# Nanobody recognition of a beta-hydroxyacyl-ACP dehydratase

The target is a beta-hydroxyacyl-ACP dehydratase from Hyphomicrobiales.

Target sequence: MNRTELLKLLPYGDAFLWIDRCFDIEPGRSIRAEMHYQSGHPILDAHFARGSKFVPGCLIVEQVCQAALALALSQTASKVTYLLGRVEARFEKMVPLSSTILCEVTIKPSATGVIVISGVSSVTGLGQIAKVKAVASPITGIAW

Starting nanobody, numbered sequentially along the chain: EVQLVESGGGLVQAGGSLRLSCVASGITFSGDIMAWYRQPPGNERDWVATIIDDSTMYADSVKGRFTVSRDNAKNTLYLQMNSLEPEDTATYYCWDKDNNIWGQGTLVTVSS

Folding the sequences together gives this model.
Amino acid sequence: MNRTELLKLLPYGDAFLWIDRCFDIEPGRSIRAEMHYQSGHPILDAHFARGSKFVPGCLIVEQVCQAALALALSQTASKVTYLLGRVEARFEKMVPLSSTILCEVTIKPSATGVIVISGVSSVTGLGQIAKVKAVASPITGIAW
Amino acid sequence: EVQLVESGGGLVQAGGSLRLSCVASGITFSGDIMAWYRQPPGNERDWVATIIDDSTMYADSVKGRFTVSRDNAKNTLYLQMNSLEPEDTATYYCWDKDNNIWGQGTLVTVSS
Repeated sequence: MNRTELLKLLPYGDAFLWIDRCFDIEPGRSIRAEMHYQSGHPILDAHFARGSKFVPGCLIVEQVCQAALALALSQTASKVTYLLGRVEARFEKMVPLSSTILCEVTIKPSATGVIVISGVSSVTGLGQIAKVKAVASPITGIAW
Repeated sequence: EVQLVESGGGLVQAGGSLRLSCVASGITFSGDIMAWYRQPPGNERDWVATIIDDSTMYADSVKGRFTVSRDNAKNTLYLQMNSLEPEDTATYYCWDKDNNIWGQGTLVTVSS
């Protein structure tokens, strides 16, 4: 699934889509997603005003959550979307700009419709750089 | 207004094949995201397949047996169903995400 397809599936505009592509999609279970965090991007360059440039930790979390939403929405009628209730993240390594981050995301549904999101993010040559755990609740009646 | 009409349902023996069609019409038809759902007798409506441009996704129960495709020139969504099993017996519905519109359904019955 490429960026054009993701923009149709997800509620985000192009400037806030932190996924270039998704692949290895196992509906209801798991997804892989990649994003290249290119130096020169206005948001990324502004993260640190001076010195070395790194991928913001909050965007690493956002990439995981956007992948989880893509996985959930790929098989769900438009009557349901998800809101984050809880996020935990462990940042294990700093990631320089012009890096590609791969996240491997799984979801576990519950009887109440809440999903538990688990993400592991990595960079070739650095290995694992972060772990993310989140809980999202379904809601209805929101147009997007 | 968008209207969706499914066709191609019927009775088929186990191991057989069917091709379902969903013809879309309307002034505001987008067709960006289309899906197939099915409702087995006495059960809830289950997701079968989604198509977004060239990307396709399938429920585990139909993966490798069913193929979703579309012909944009004809505003038609297809579901090719191969190696049919009695568990595939259901009313099949197409869905247009942008307009949140369902078709009336087409019944597929798979006999043993």

None of these binders has been made or tested, and all structures and binding effects are computed.

## 1. Thr50Tyr

Thr50Tyr is predicted to be strongly affinity-reducing. In the starting design, Thr50 of the binder's CDR2 loop hydrogen-bonds to the backbone of target Ser74. With tyrosine, no reliable binding arrangement emerges, so the new contacts are unknown. The ring may be too large for a position this close to the target's main chain.

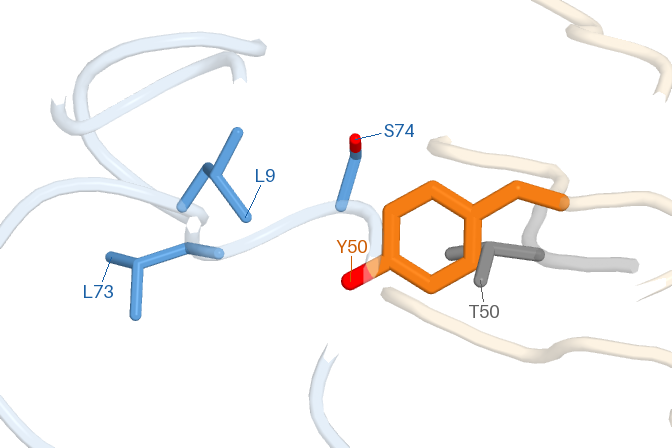
Thr50Tyr near target Leu9, Leu73 and Ser74, with the old side chain gray, the new one orange and target residues blue. Here and below, any dashes link polar atoms that lie close in one sampled model; only those that persist from model to model count as bonds in the text.

## 2. Tyr58Phe

Tyr58Phe is expected to bind on a par with the starting design. This CDR2 residue only grazes target Pro27, with or without its hydroxyl group, which suggests that the hydroxyl contributes little. Tyrosine stays.

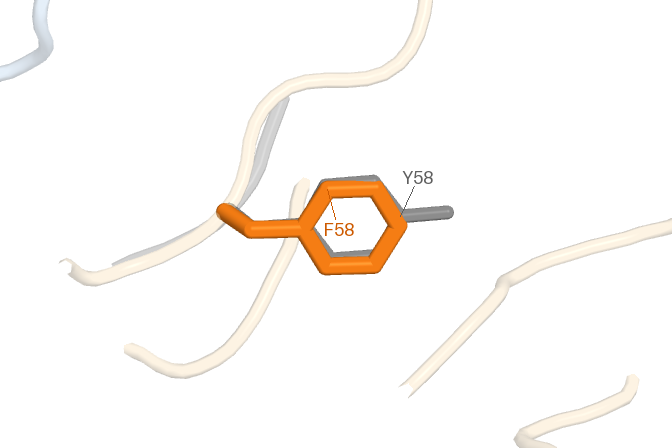
Tyr58Phe, with no target residue close enough to be drawn.

## 3. Asp32Tyr

The Asp32Tyr variant looks like a large step backward in predicted binding. Asp32, in CDR1, lies against target Lys8 and forms a salt bridge with it. Tyrosine removes the complementary charge and adds bulk, and either could explain why the complex can no longer be modelled with confidence.

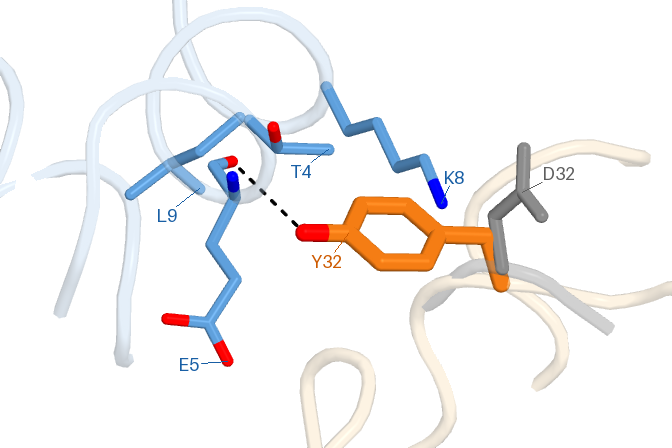
Asp32Tyr near target Thr4, Glu5, Lys8 and Leu9.

## 4. Ile52Pro

Ile52Pro greatly weakens predicted binding. Ile52, in CDR2, rests on Glu5 and Leu9 of a helix near the target's N-terminus. The proline variant has no dependable pose. Proline probably cannot fill the same hydrophobic space, and its constrained backbone may distort the loop.

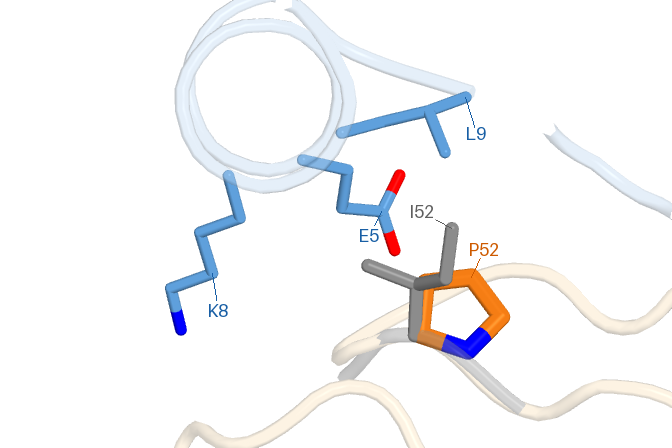
Ile52Pro laid onto the earlier design's pose, near target Glu5, Lys8 and Leu9.

## 5. Ser55Thr and Asn100Tyr

Together, Ser55Thr and Asn100Tyr are classed as affinity-enhancing in the predictions. In CDR2, Thr55 preserves serine's backbone and side-chain hydrogen bonds to target Glu5 and adds packing against Met1, as its extra methyl group might allow. In CDR3, Asn100 hardly reaches target Ser78, whereas the larger Tyr100 lies against Lys79. Binder Trp95 loses its contact with Ser78.

Either substitution or both could account for the gain. Both are carried forward in the best design so far.

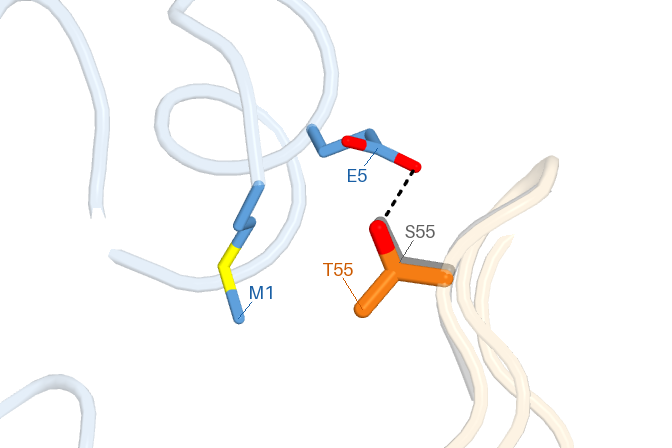
Ser55Thr near target Met1 and Glu5.

## 6. Tyr58Gly and Tyr100Thr

Tyr58Gly with Tyr100Thr is expected to make the binder inferior to the best design so far. Position 58 remains marginal to target Pro27, Thr100 still meets target Lys79, and binder Lys97 gains a hydrogen bond to the backbone of target Thr76. These contacts do not explain the decline. A smaller packing surface at 100 or a more flexible backbone at 58 could be responsible.

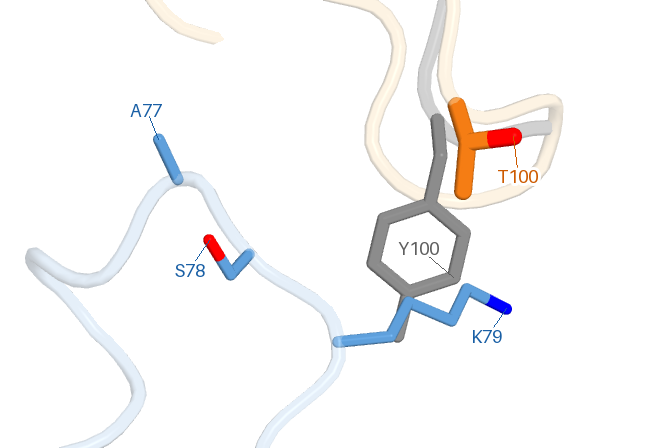
Tyr100Thr near target Ala77, Ser78 and Lys79.

## 7. Thr50Leu

Thr50Leu looks like an even trade in modelled binding. Leucine replaces the hydrogen bond to the backbone of target Ser74 with packing against that residue, while binder Ile52 loses contact with target Leu9. The hydrogen bond thus appears replaceable, so the earlier trouble with tyrosine more likely reflects size or shape. Threonine is retained.

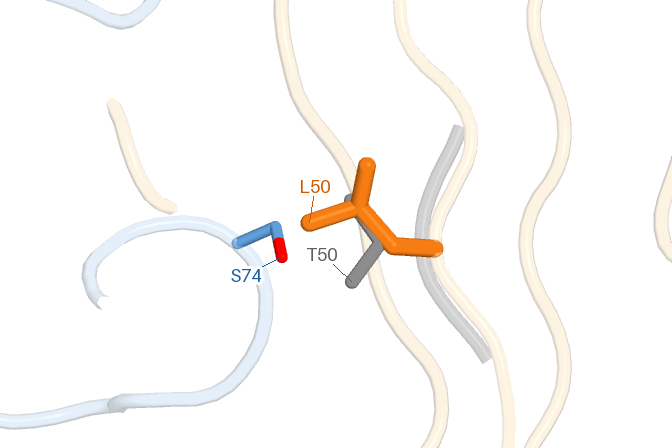
Thr50Leu near target Ser74.

## 8. Asp53Asn

Asp53Asn weakens predicted binding. Asp53, in CDR2, has a mixed environment: it touches target Glu5 and Lys8 and forms a salt bridge with the lysine, but lies close to the glutamate's like charge. Asparagine removes that repulsion and still touches Glu5, but keeps only a hydrogen bond to Lys8. The relief apparently does not repay the lost ion pair and packing.

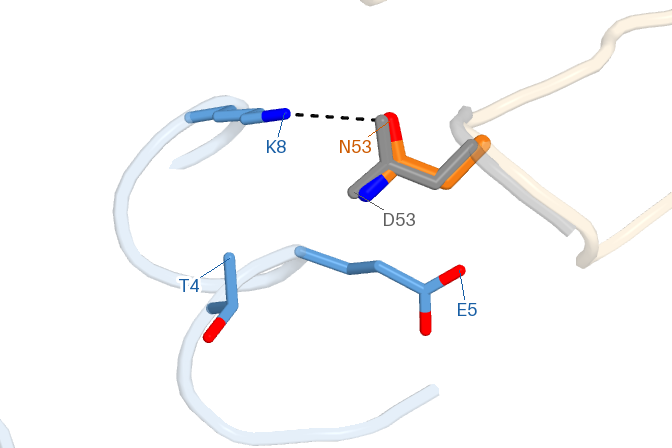
Asp53Asn near target Thr4, Glu5 and Lys8.

## 9. Ile52Arg

Ile52Arg is predicted to be strongly affinity-reducing. In the best design so far, Ile52 nestles against target Met1, Glu5 and Leu9. Arginine gives no trustworthy complex, although Glu5 might seem an inviting partner. As with proline, the likely problem is a poor fit to space that suits a compact hydrophobic side chain, here compounded by charge.

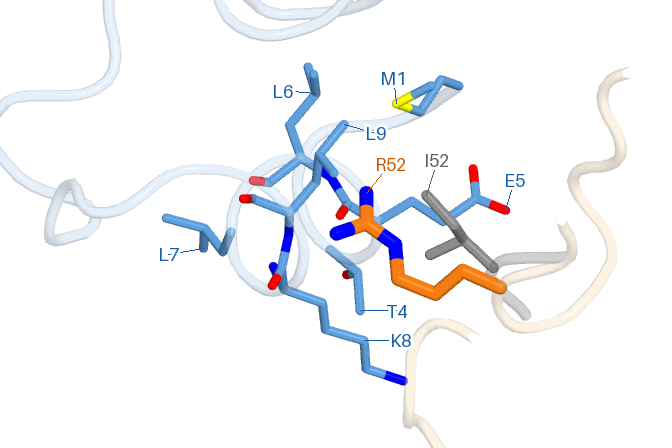
Ile52Arg laid onto the earlier design's pose, near target Met1 and the stretch from Thr4 to Leu9.

## 10. Tyr58Phe

Revisited alongside Thr55 and Tyr100, Tyr58Phe is expected to bind about as well as the best design so far. Either ring only brushes target Pro27. Binder Asp60 is no longer close to the like charge of target Glu26, but this brings no evident benefit. Tyr58 again stays.

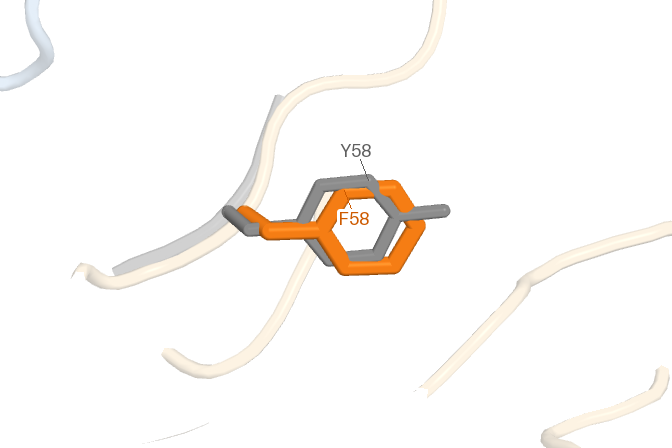
Tyr58Phe, with no target residue near enough to appear.

## 11. Asp32Tyr and Ile52Leu

The variant combining Asp32Tyr and Ile52Leu looks like a major setback for predicted binding. It alters both the salt bridge to target Lys8 and the residue that packs against Met1, Glu5 and Leu9, and no convincing pose results. Asp32Tyr alone did the same to the starting design, so little can be inferred about leucine.

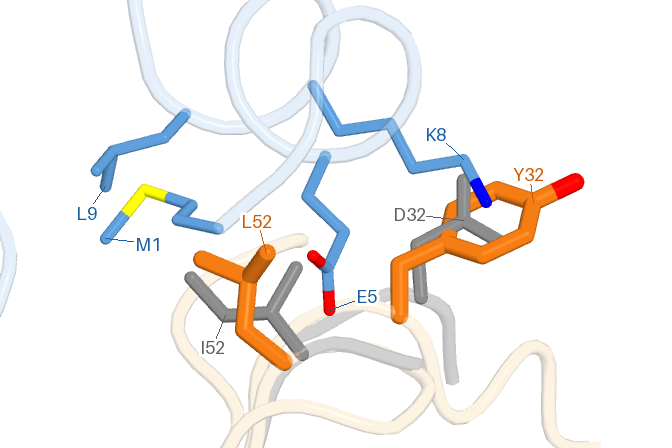
Ile52Leu and Asp32Tyr near target Met1, Glu5, Lys8 and Leu9.

## 12. Asp53Leu

Asp53Leu strengthens predicted binding. Leucine gives up the salt bridge to target Lys8, removes the repulsion with Glu5, and packs against Thr4 and Glu5. The gain comes even though binder Thr55 and Met57 lose contact with target Met1.

Asparagine also removed the charge but fared worse, so neutrality alone is insufficient. Leucine probably succeeds by covering the nonpolar parts of these helix side chains: even a charged residue offers methylene groups for packing. Leu53 joins the best design so far.

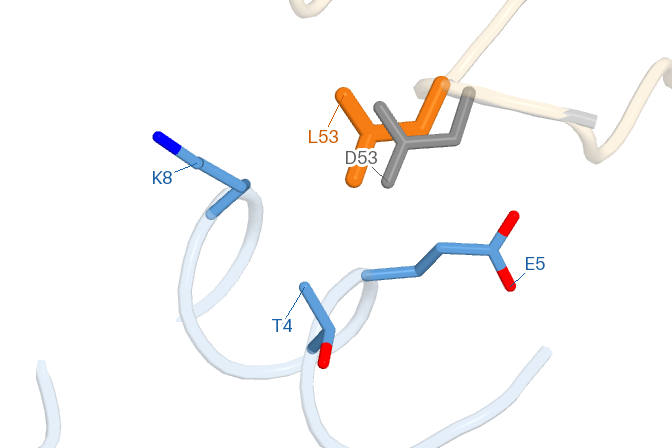
Asp53Leu near target Thr4, Glu5 and Lys8.

## 13. Met57Leu

Met57Leu is classed as affinity-enhancing in the predictions. Met57, in CDR2, touches target Ile25 and Ser74. Leucine keeps only the hydrophobic partner, Ile25, while binder Leu53 now also reaches target Lys8. The less flexible side chain may cost less to immobilize or may seat the loop better against the helix. Leu57 is carried forward.

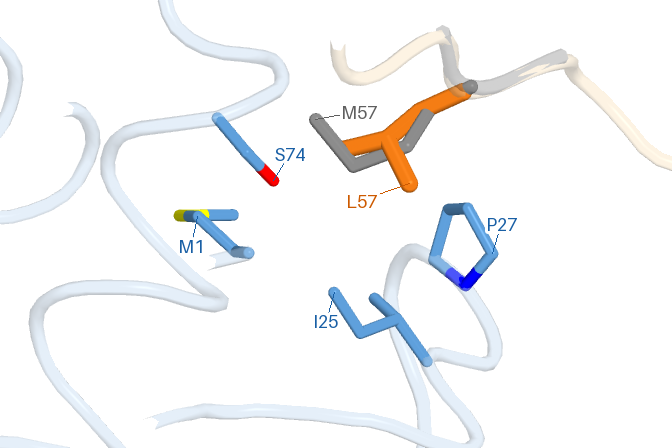
Met57Leu near target Met1, Ile25, Pro27 and Ser74.

## 14. Ser30Ala and Tyr100Gly

Ser30Ala with Tyr100Gly is expected to bind less well than the best design so far. Position 30, in CDR1, makes no consistent target contact in either form. Tyr100 by now covers target Ser78 and Lys79, whereas glycine scarcely reaches Lys79. Binder Gly31 gains a backbone hydrogen bond to target Lys8, but Asp32 loses its packing and salt bridge there. The losses in either loop could underlie the decline.

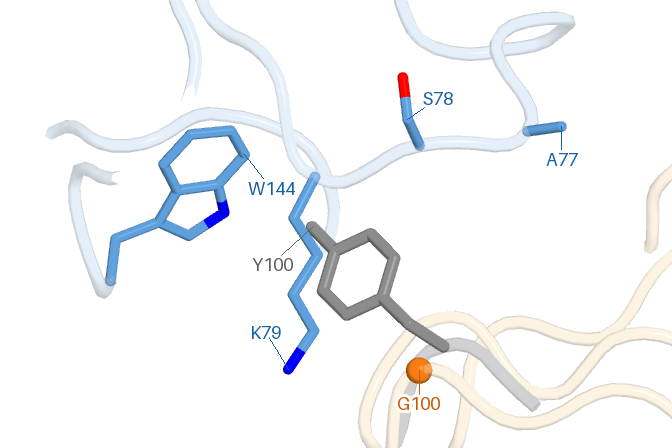
Tyr100Gly near target Ala77, Ser78, Lys79 and Trp144.

## 15. Leu53Pro and Tyr58Trp

The variant with Leu53Pro and Tyr58Trp looks like a large step backward in modelled binding. Leu53 spans target Thr4, Glu5 and Lys8, but proline makes only glancing contact with Glu5. Trp58, like tyrosine, just skims target Pro27.

Elsewhere, binder Asp32 releases target Lys8, and Ile52 loses Leu9. New contacts from binder Thr50 to Ser74, Lys97 to the Thr76 backbone and Asp98 to Lys8 apparently do not compensate. Proline is the likelier cause, although the pairing leaves this unproven.

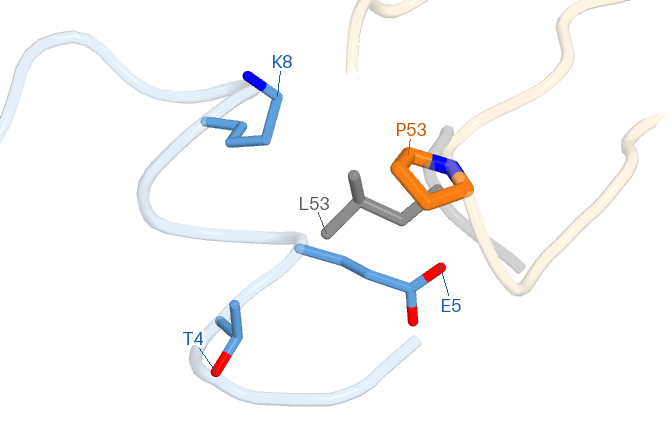
Leu53Pro near target Thr4, Glu5 and Lys8.

## 16. Ile33Gln and Ile52Leu

Together, Ile33Gln and Ile52Leu greatly weaken predicted binding. Ile33, in CDR1, lies against target Lys8 and Leu9. Glutamine retains Lys8 and hydrogen-bonds to its backbone, but loses Leu9. Leu52 keeps isoleucine's partners, Met1, Glu5 and Leu9. Binder Lys97 gains a hydrogen bond to the target Thr76 backbone, while Tyr100 loses target Ser78.

Reduced hydrophobic cover of Leu9 is a plausible cause, but leucine's different branching at 52 may also matter.

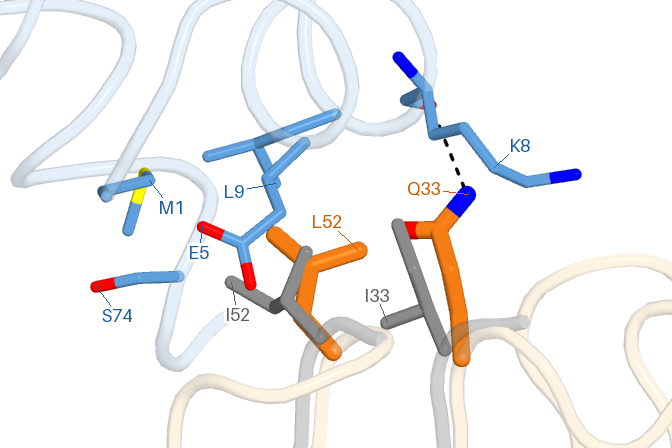
Ile52Leu and Ile33Gln near target Met1, Glu5, Lys8, Leu9 and Ser74.

## 17. Gly31Asp

Gly31Asp is predicted to be affinity-reducing. Gly31, in CDR1, has no lasting target contact, while Asp31 makes a backbone hydrogen bond to target Lys8. However, that lysine loses its packing and salt bridge with binder Asp32 and pairs with Asp98 instead. Binder Tyr100 also loses target Ser78. Replacing glycine may reshape the loop at the expense of a more useful interaction.

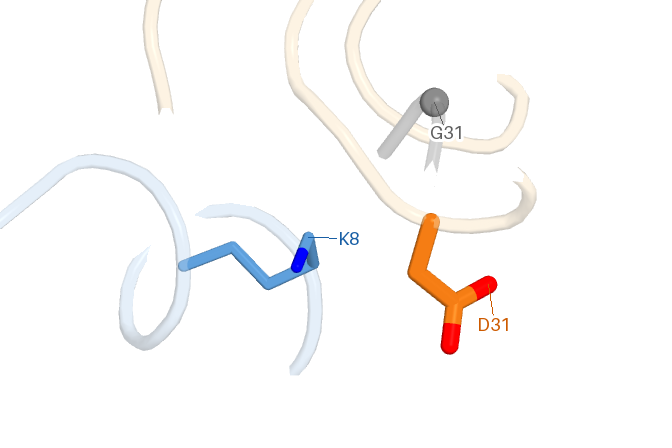
Gly31Asp near target Lys8.

## 18. Ile33Tyr and Thr55His

Ile33Tyr with Thr55His is expected to make the binder far inferior to the best design so far. Tyr33 still meets target Lys8 and Leu9. His55 packs against target Met1 and Glu5 and keeps the backbone hydrogen bond to Glu5, but lacks threonine's side-chain bond.

Binder Asp54 loses its backbone hydrogen bond to Glu5, along with the nearby charge repulsion, and Ile52 trades target Met1 for Lys8. A weakened network around Glu5 or crowding by the larger rings could explain the result, and neither substitution can be singled out.

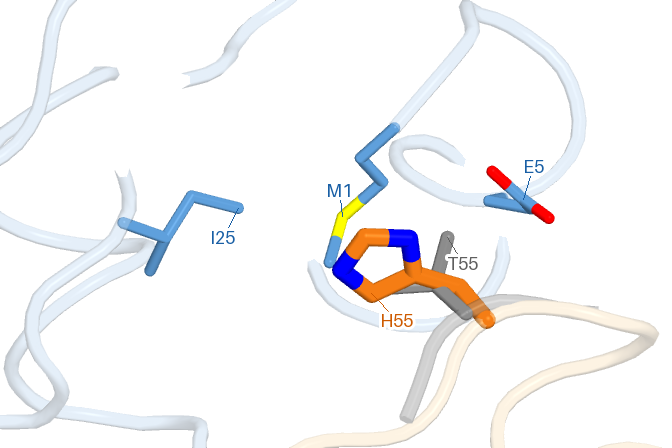
Thr55His near target Met1, Glu5 and Ile25.

## The final design

The best design overall is variant 13, which carries Asp53Leu, Ser55Thr, Met57Leu and Asn100Tyr. It is predicted to bind far better than the starting nanobody, with a confidently modelled interface.

Final sequence: EVQLVESGGGLVQAGGSLRLSCVASGITFSGDIMAWYRQPPGNERDWVATIILDTTLYADSVKGRFTVSRDNAKNTLYLQMNSLEPEDTATYYCWDKDNYIWGQGTLVTVSS

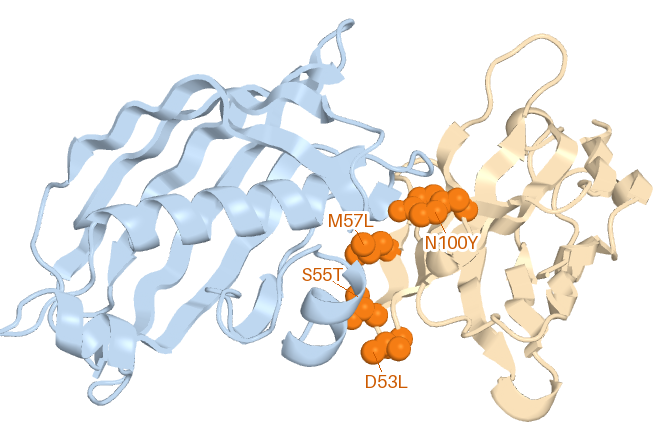
The whole final complex, with the target pale blue, the binder pale orange and side chains that differ from the start as orange spheres.

## What the target asks of a binder

The predictions favor close, largely aliphatic cover of the target's N-terminal helix. Binder Ile33 and Ile52 share Leu9, and Leu53 spans Thr4, Glu5 and Lys8. Polar anchors complete this patch: Asp32 pairs with Lys8, while the backbone of Asp54 and the small hydroxyl-bearing Thr55 hydrogen-bond to Glu5.

Nearby, the predictions favor leucine at binder position 57 against target Ile25, and accept threonine or leucine at 50 against Ser74. A large aromatic at 100 appears to suit target Ser78 and Lys79, although it was never varied alone. Position 58 is peripheral and accepts phenylalanine.

Other modelled supports were never substituted. Binder Tyr37 hydrogen-bonds to the backbone of target Gln75 and Ala77, Trp47 rests on Pro27 and Gln75, Trp95 and Trp102 cover Ala77, and Asp60 pairs with Arg29.

The predictions disfavor tyrosine at binder positions 32 and 50, proline or arginine at 52, asparagine at 53 and aspartate at 31. Paired substitutions also suggest caution with proline at 53, histidine at 55 and replacements for either isoleucine. Across these variants, the predictions favor packing that fits the helix while preserving the Asp32 salt bridge and the hydrogen bonds to Glu5.